Target, a DUF4304 domain-containing protein from Paenibacillus: MRTSEFRKLIKKHLAPTLNEFGFIGTDHHFVKDTKNHVINAIVIQADKNGGSCVVDLGVHLDFLPNTIKEYIPSSKLTVYDCEFRTRLVNELKWFQKNVLRNKEREIWFRYGHTEEESKTVIQEMKDMILSQGTSYFSQFN

Starting design, an 82-residue minibinder with three helices: GEELIRVFDEEAKARFAVLNAVGGDPKNPLFVQAAKDFIDALQELIEQTEEKPEEERSEDEQAFLNNTQIIKAKLEVFVALQ

In silico complex, binder last:
Amino acid sequence: MRTSEFRKLIKKHLAPTLNEFGFIGTDHHFVKDTKNHVINAIVIQADKNGGSCVVDLGVHLDFLPNTIKEYIPSSKLTVYDCEFRTRLVNELKWFQKNVLRNKEREIWFRYGHTEEESKTVIQEMKDMILSQGTSYFSQFN
Amino acid sequence: GEELIRVFDEEAKARFAVLNAVGGDPKNPLFVQAAKDFIDALQELIEQTEEKPEEERSEDEQAFLNNTQIIKAKLEVFVALQ
């Protein structure tokens, strides 16, 4: 599945949940202004070749400029503008870790070939955002 | 490694709590003082991490130093503009 097709599924199946939690965004870039000078960012970063993505979490202090001394509105905030950054990690299955022999902490969410496979991937992303992401952002309250 | 990241998170929580207590207006002199106190806390963490020679620092510890220096520099710009 191409990135553009996957992003349509994000808009349909993930974005409504993130919007209910106060994030503004549609398909790959979501920001929440906590009204306490802390901006939370969720960025779904696609592989340039398509077919997979990672989920980055960022925290930005809205009174701080970027590294070239400019103030960036939240709607244009990149993960690299955030003072604190992390990436979702896979904790799900020791079997996959031991069998695949890949880096255990890095998660690439693979889109699959069908809408149903991709919806399953989006549900996994949602579950990890609501667990790991909530835990991460809570540290900055 | 992970201990430095955990200590940094606790300092961030403490500084955010102080910012909330002063009413959250960045132009408030008490908010600016809280930012100065944050700068000092970050400098102390940097000095503690630098007590270990560079060749003995892990890649995570070096990334912590680099990121913390950037945050400190951003705070210094903010304070200077007030």

The site on the target combines nonpolar side chains (Val38, Leu61, Phe63, Leu64, Pro65, Phe84 and Phe140) with polar and charged ones, including Asn36, His37, Asp81, Glu83 and Arg85. The binder meets it mainly through helices 1 and 3 and the loop after helix 1. All structures and binding effects described here are computed, not measured.

## Trial 1: Pro26Leu

Pro26Leu, in the binder loop after helix 1, is expected to enhance affinity. Leucine lies against target His37 and Phe63, as proline does, and its larger, more flexible side chain may fit these rings better. Elsewhere, binder Asn20 gains a hydrogen bond to the backbone of target Asn141, while binder Phe31, Asn67 and Ile71 give up contacts, so the benefit may not be purely local. This variant becomes the incumbent, the design on which the next mutation is made.

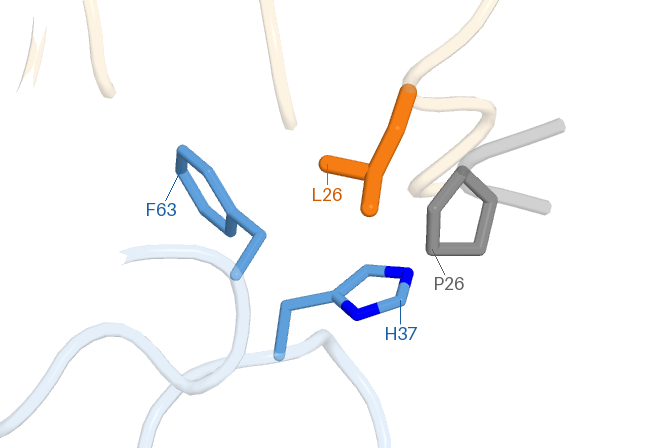
Pro26Leu beside target His37 and Phe63, with the old side chain in gray, the new one in orange and target residues in blue. In every panel, a dashed line is a polar contact in that particular model; a bond that most other predictions lack is treated as absent in the text.

## Trial 2: Phe78Arg

With Phe78Arg in helix 3, predicted affinity is much lower. The phenylalanine rests on target Phe63, whereas arginine hydrogen-bonds to that residue's backbone and to target Tyr71. The binder shifts, separating its Phe16 from target Phe84 and its Leu26 from target His37. The new contacts apparently cannot repay the lost nonpolar packing, and Phe78 stays.

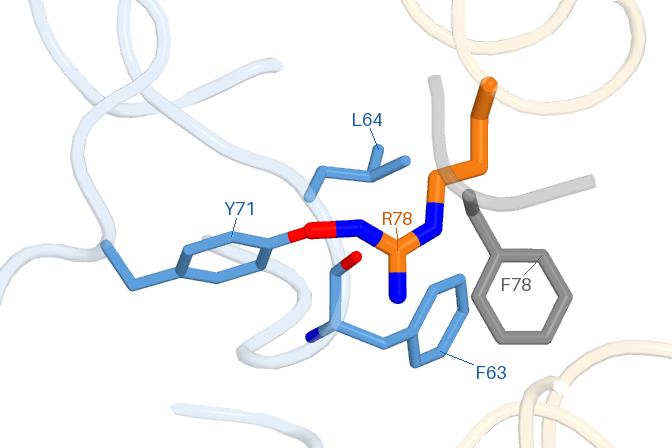
Phe78Arg with target Phe63, Leu64 and Tyr71.

## Trial 3: Leu75Ile

Leu75Ile in helix 3 leaves predicted binding about the same. Both isomers touch target Leu64, which suggests that this nonpolar contact tolerates a change in branching. The incumbent keeps leucine.

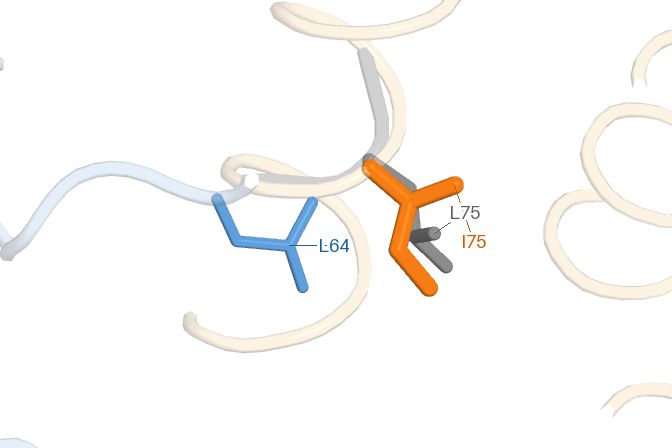
Leu75Ile beside target Leu64.

## Trial 4: Lys74Glu

Lys74Glu, also in helix 3, is computed to be strongly unfavorable. Lysine runs along target Leu64, Pro65 and Asn66, donates a hydrogen bond to the backbone of Asp81 and forms a salt bridge with Glu83. Glutamate still touches target Leu64 and Pro65, but loses the polar bonds and places a negative charge near Glu83. Repulsion probably adds to the cost, and the mutation is dropped.

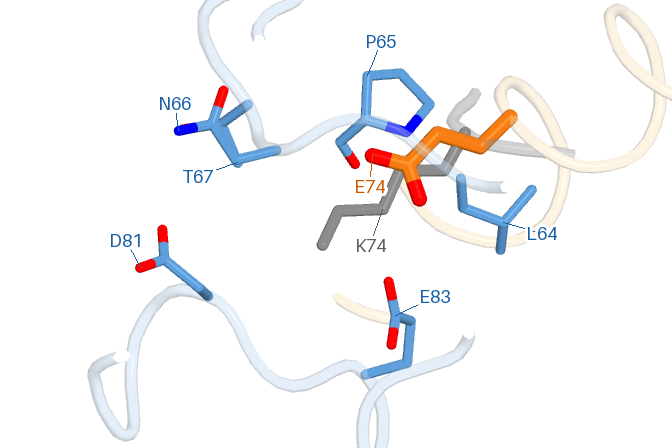
Lys74Glu among target Leu64, Pro65, Asn66, Asp81 and Glu83.

## Trial 5: Ala63Leu

Predicted affinity hardly moves with Ala63Leu in helix 3. Neither side chain makes a lasting contact with the target, so the added nonpolar surface seems to go unused. Alanine remains.

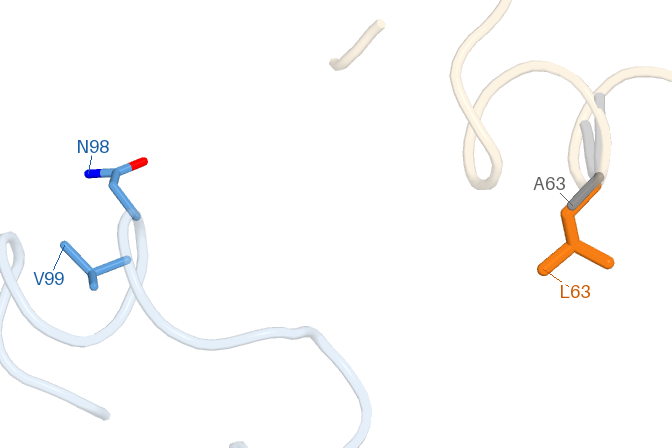
Ala63Leu with target Asn98 and Val99.

## Trial 6: Phe16Met

Phe16Met in helix 1 is computed to be roughly neutral. The ring touches target Val38, Leu61, Phe84 and Phe140, of which methionine keeps only Leu61. New contacts from binder Leu19 to target His37 and from binder Val77 to target Lys69 may offset the loss. The incumbent retains Phe16.

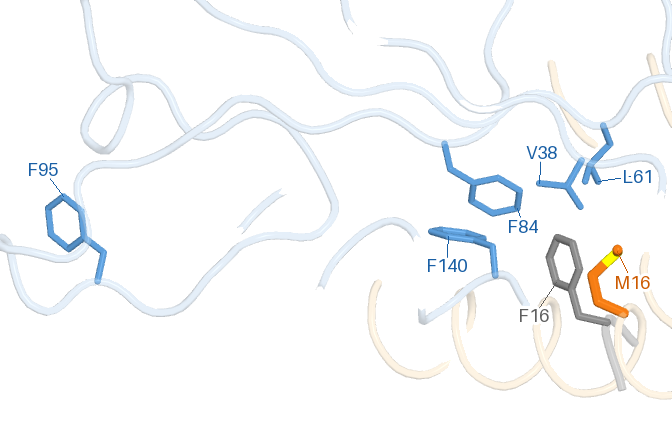
Phe16Met among target Val38, Leu61, Phe84, Phe95 and Phe140.

## Trial 7: Lys74His

Lys74His gives a far poorer predicted binder and is discarded. Histidine stays against target Leu64 and Pro65, but makes neither the salt bridge to Glu83 nor the hydrogen bond to the Asp81 backbone. Since histidine is short and mostly uncharged, the result suggests that losing lysine's reach and charge is costly even without repulsion.

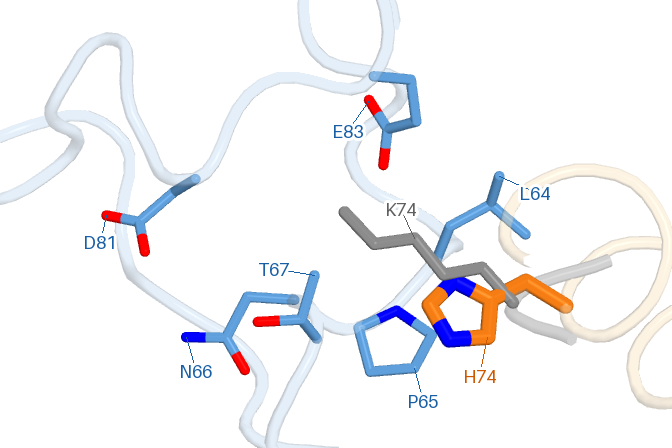
Lys74His among target Leu64, Pro65, Asn66, Asp81 and Glu83.

## Trial 8: Ala12Met

Ala12Met in helix 1 is predicted to improve binding. Alanine has no consistent partner, while methionine reaches target Phe84, Lys97 and Phe140. The binder also repositions, bringing its Ile71 back onto target Phe84. A long, pliable nonpolar side chain suits aromatic surfaces and probably fills space that alanine leaves open. Met12 joins Leu26 in the incumbent.

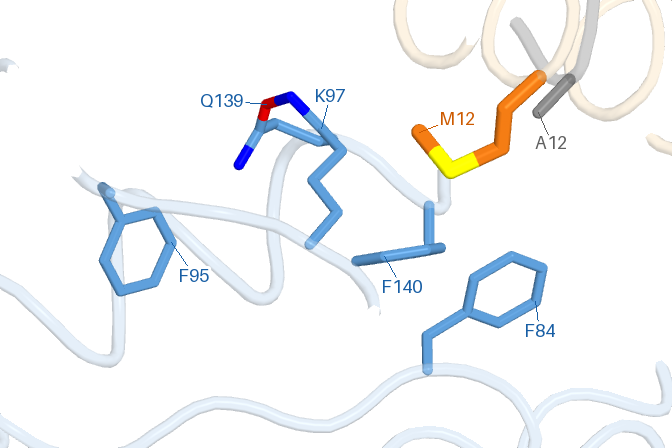
Ala12Met with target Phe84, Phe95, Lys97, Gln139 and Phe140.

## Trial 9: Glu2Gln

Glu2Gln, at the start of helix 1, has no clear effect on predicted affinity. Neither residue engages the target, so removing the charge breaks no interface contact. The incumbent is unchanged.

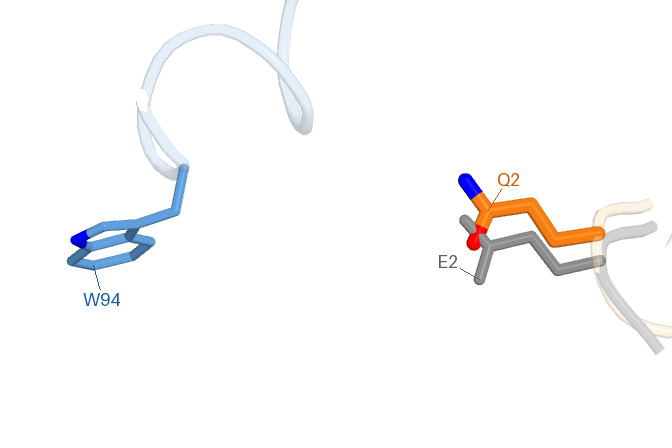
Glu2Gln with target Trp94.

## Trial 10: Phe31Leu

Phe31Leu in helix 2 is expected to reduce affinity. Leucine still meets target Phe63, but the binder settles differently. Its Lys13 and Leu19 gain contacts, while its Phe8 leaves target Phe84 and its Met12 leaves target Phe140. The larger ring may help hold the orientation that seats helix 1, and Phe31 is kept.

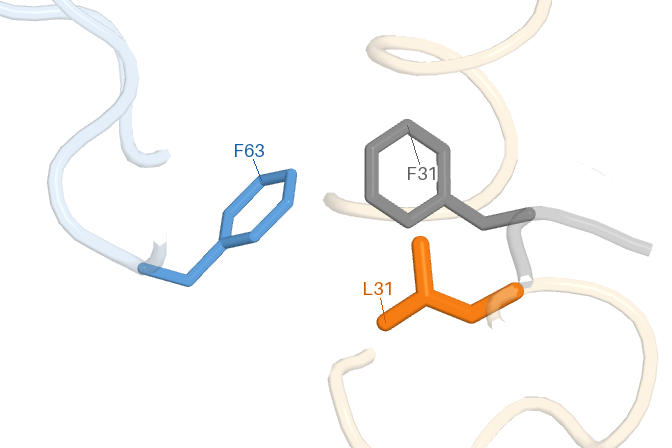
Phe31Leu beside target Phe63, with the old binder superimposed on the new pose.

## Trial 11: Ala63Gln

Ala63Gln yields a predicted binder on a par with the incumbent. Alanine now just grazes target Val99, and glutamine hydrogen-bonds to the backbone of target Leu100. A peripheral bond like this may do little more than replace one to water. Like leucine before it, glutamine is not adopted.

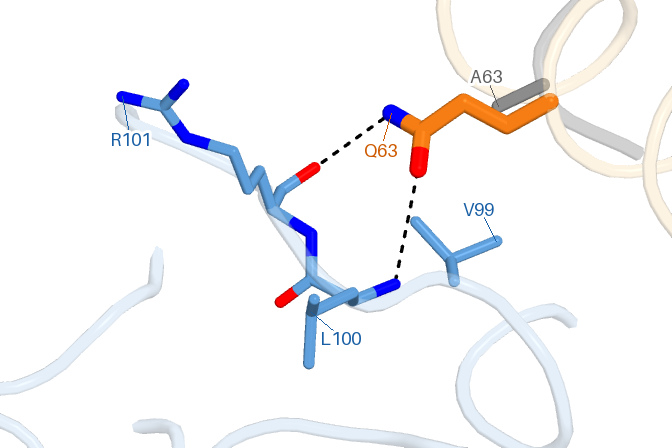
Ala63Gln with target Val99, Leu100 and Arg101.

## Trial 12: Glu2Tyr

Predicted binding is essentially unchanged by Glu2Tyr. The aromatic ring finds no stable partner on the target, any more than glutamate does, and Glu2 stays.

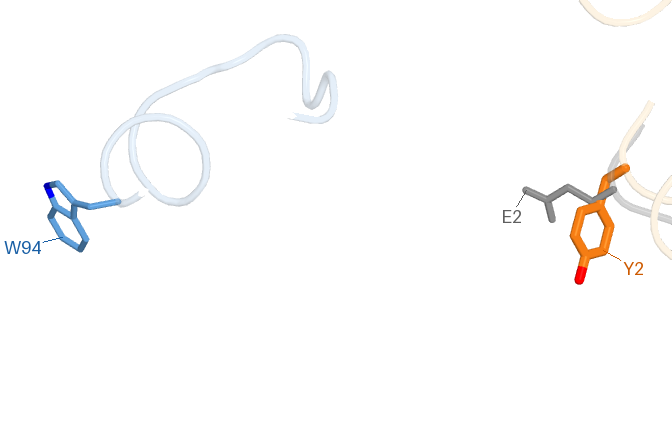
Glu2Tyr with target Trp94.

## Trial 13: Gly24Gln

Gly24Gln, in the loop after helix 1, is predicted to impair binding severely. The glycine backbone hydrogen-bonds to target Asn36 and His37. Glutamine still bonds to both and adds side-chain packing, but the binder moves, and its Phe8 and Met12 lose target Phe84 and Phe140, respectively. Making room for a side chain at this close approach may pull helix 1 out of place. Glycine is retained.

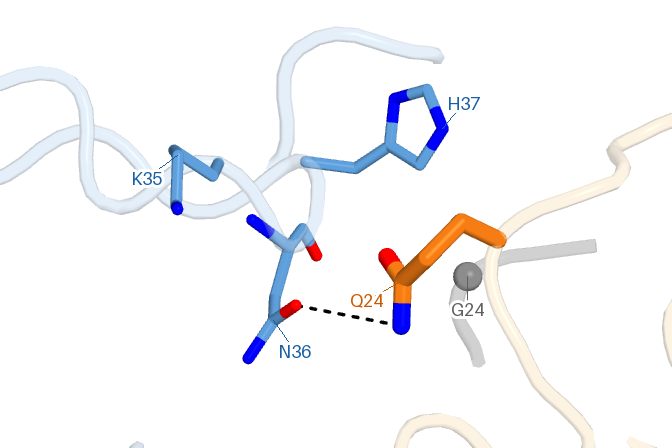
Gly24Gln beside target Lys35, Asn36 and His37.

## Trial 14: Arg15Phe

Predicted affinity is higher with Arg15Phe in helix 1. Arginine makes no persistent contact, whereas phenylalanine lies against target Leu61, which binder Phe16 also touches. The ring probably buries more of this nonpolar patch than a charged side chain can. The incumbent now carries Ala12Met + Arg15Phe + Pro26Leu.

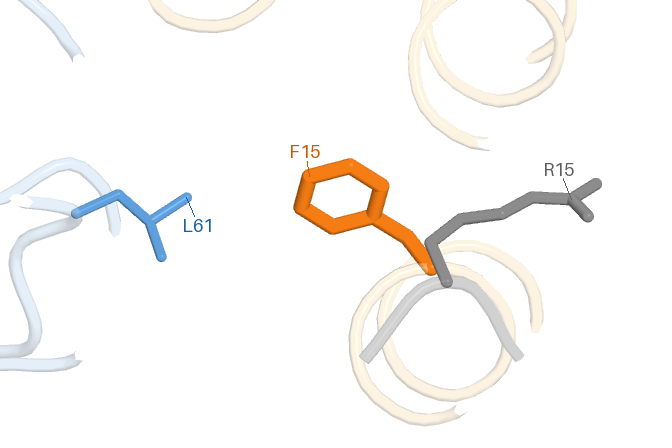
Arg15Phe beside target Leu61.

## Trial 15: Lys74Arg

Lys74Arg is computed to be about neutral. Arginine preserves the salt bridge with target Glu83 and the bond to the Asp81 backbone, and adds hydrogen bonds to target Thr67 and the Pro65 backbone without evident benefit. Set beside glutamate and histidine, this suggests that a long, positively charged side chain is what counts here. Lysine stays.

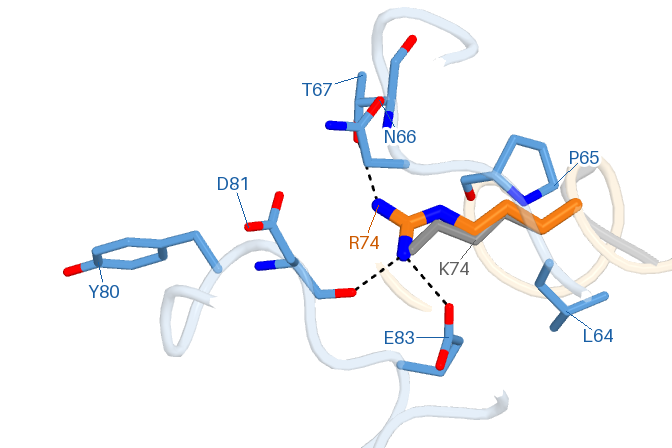
Lys74Arg among target Leu64, Pro65, Asn66, Thr67, Asp81 and Glu83.

## Trial 16: Glu2Asp

Glu2Asp makes little difference to predicted affinity and is not carried forward. The shorter acid, like every other residue tried at this position, forms no steady contact with the target.

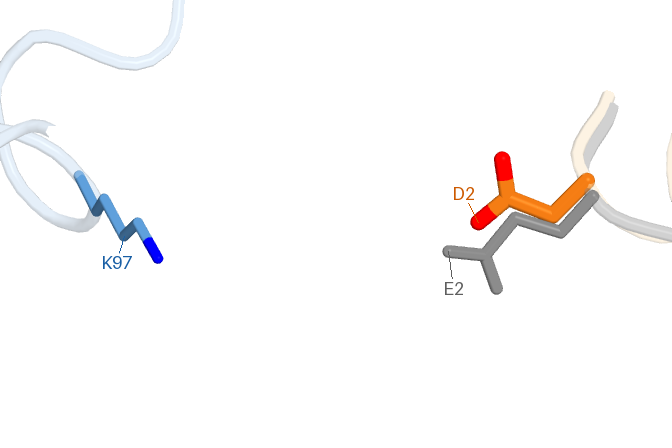
Glu2Asp with target Lys97.

## Trial 17: Asn67Asp

With Asn67Asp in helix 3, expected affinity stays level. A hydrogen bond to target Arg85 becomes a salt bridge. The extra attraction may be cancelled by the greater cost of stripping water from a charged group. The incumbent keeps asparagine.

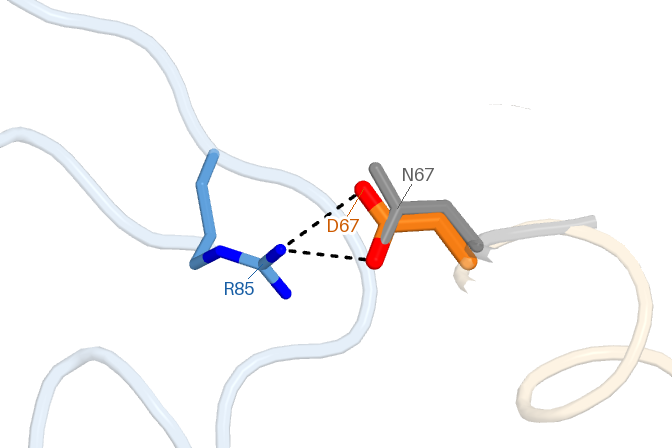
Asn67Asp beside target Arg85.

## Trial 18: Val77Ile

Val77Ile in helix 3 is predicted to bind about as well as the incumbent. Isoleucine keeps valine's contact with target Pro65 and also reaches target Lys69, but brushing a flexible lysine probably buries little extra surface. Valine remains.

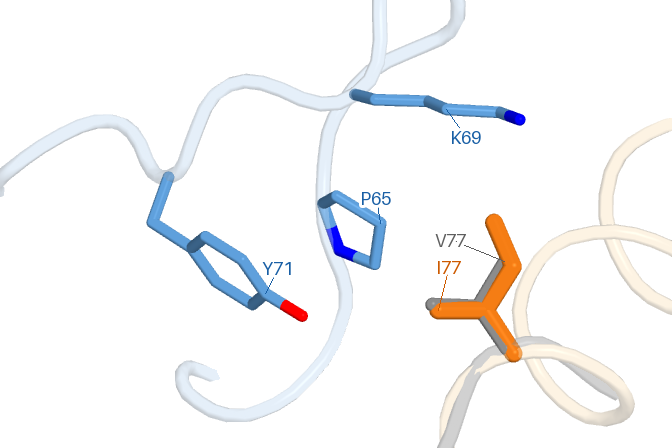
Val77Ile with target Pro65, Lys69 and Tyr71.

## Trial 19: Phe38Pro

Phe38Pro in helix 2 is computed to be unfavorable. Phenylalanine only skims target Phe84, and proline has no regular contact. Although binder Phe15 gains target Phe63, binder Phe8, Met12 and Lys13 lose target Phe84, Phe140 and Gln139, respectively. The harm is probably indirect, since proline disrupts helices and the missing ring may have supported helix 1. The mutation is dropped.

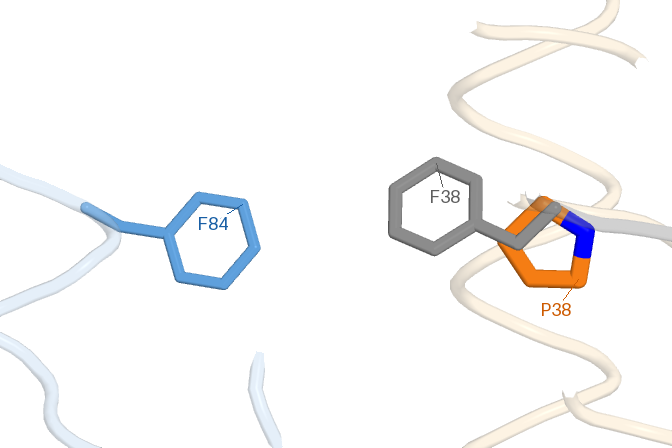
Phe38Pro with target Phe84.

## Final design

The best design overall is Ala12Met + Arg15Phe + Pro26Leu. It is a far better predicted binder than the start, and its interface is modelled with confidence.

Final sequence: GEELIRVFDEEMKAFFAVLNAVGGDLKNPLFVQAAKDFIDALQELIEQTEEKPEEERSEDEQAFLNNTQIIKAKLEVFVALQ

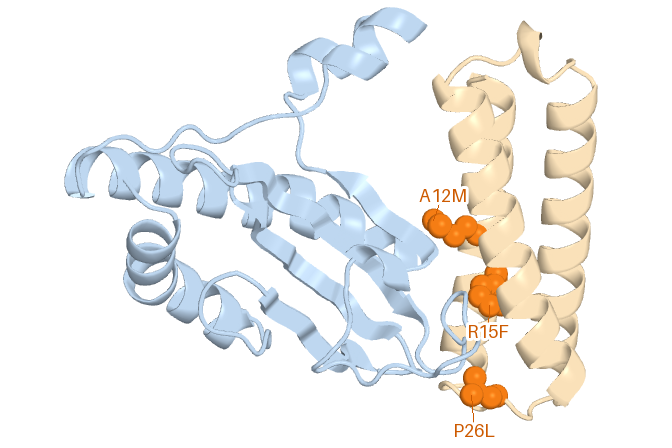
The final complex, with the target in pale blue, the binder in pale orange and the side chains that differ from the start as orange spheres.

## What this target wants from a binder

The predictions favor broad nonpolar coverage from helix 1, where binder Phe8, Met12, Phe15 and Phe16 together cover target Val38, Leu61, Phe84 and Phe140. The gains at positions 12 and 15 come with large nonpolar side chains that reach a surface the original residues miss, and position 16 also accepts methionine. Around target Phe63, the preferred binder residues are leucine at 26 and phenylalanine at 31 and 78.

On the polar side, the predictions call for lysine or arginine at binder position 74, reaching target Glu83 and the Asp81 backbone. They favor glycine over glutamine at 24, where the binder backbone bonds to target Asn36 and His37. Asparagine and aspartate at 67 serve about equally against target Arg85, isoleucine is tolerated at 75 and 77, and the changes tried at 2 and 63 offer no clear gain.

The changes to avoid, by these predictions, are an acidic or short neutral residue at 74, arginine at 78, added bulk at 24, leucine at 31 and proline at 38. A new hydrogen bond is no assurance of higher predicted affinity, particularly when the binder shifts and gives up nonpolar contacts elsewhere.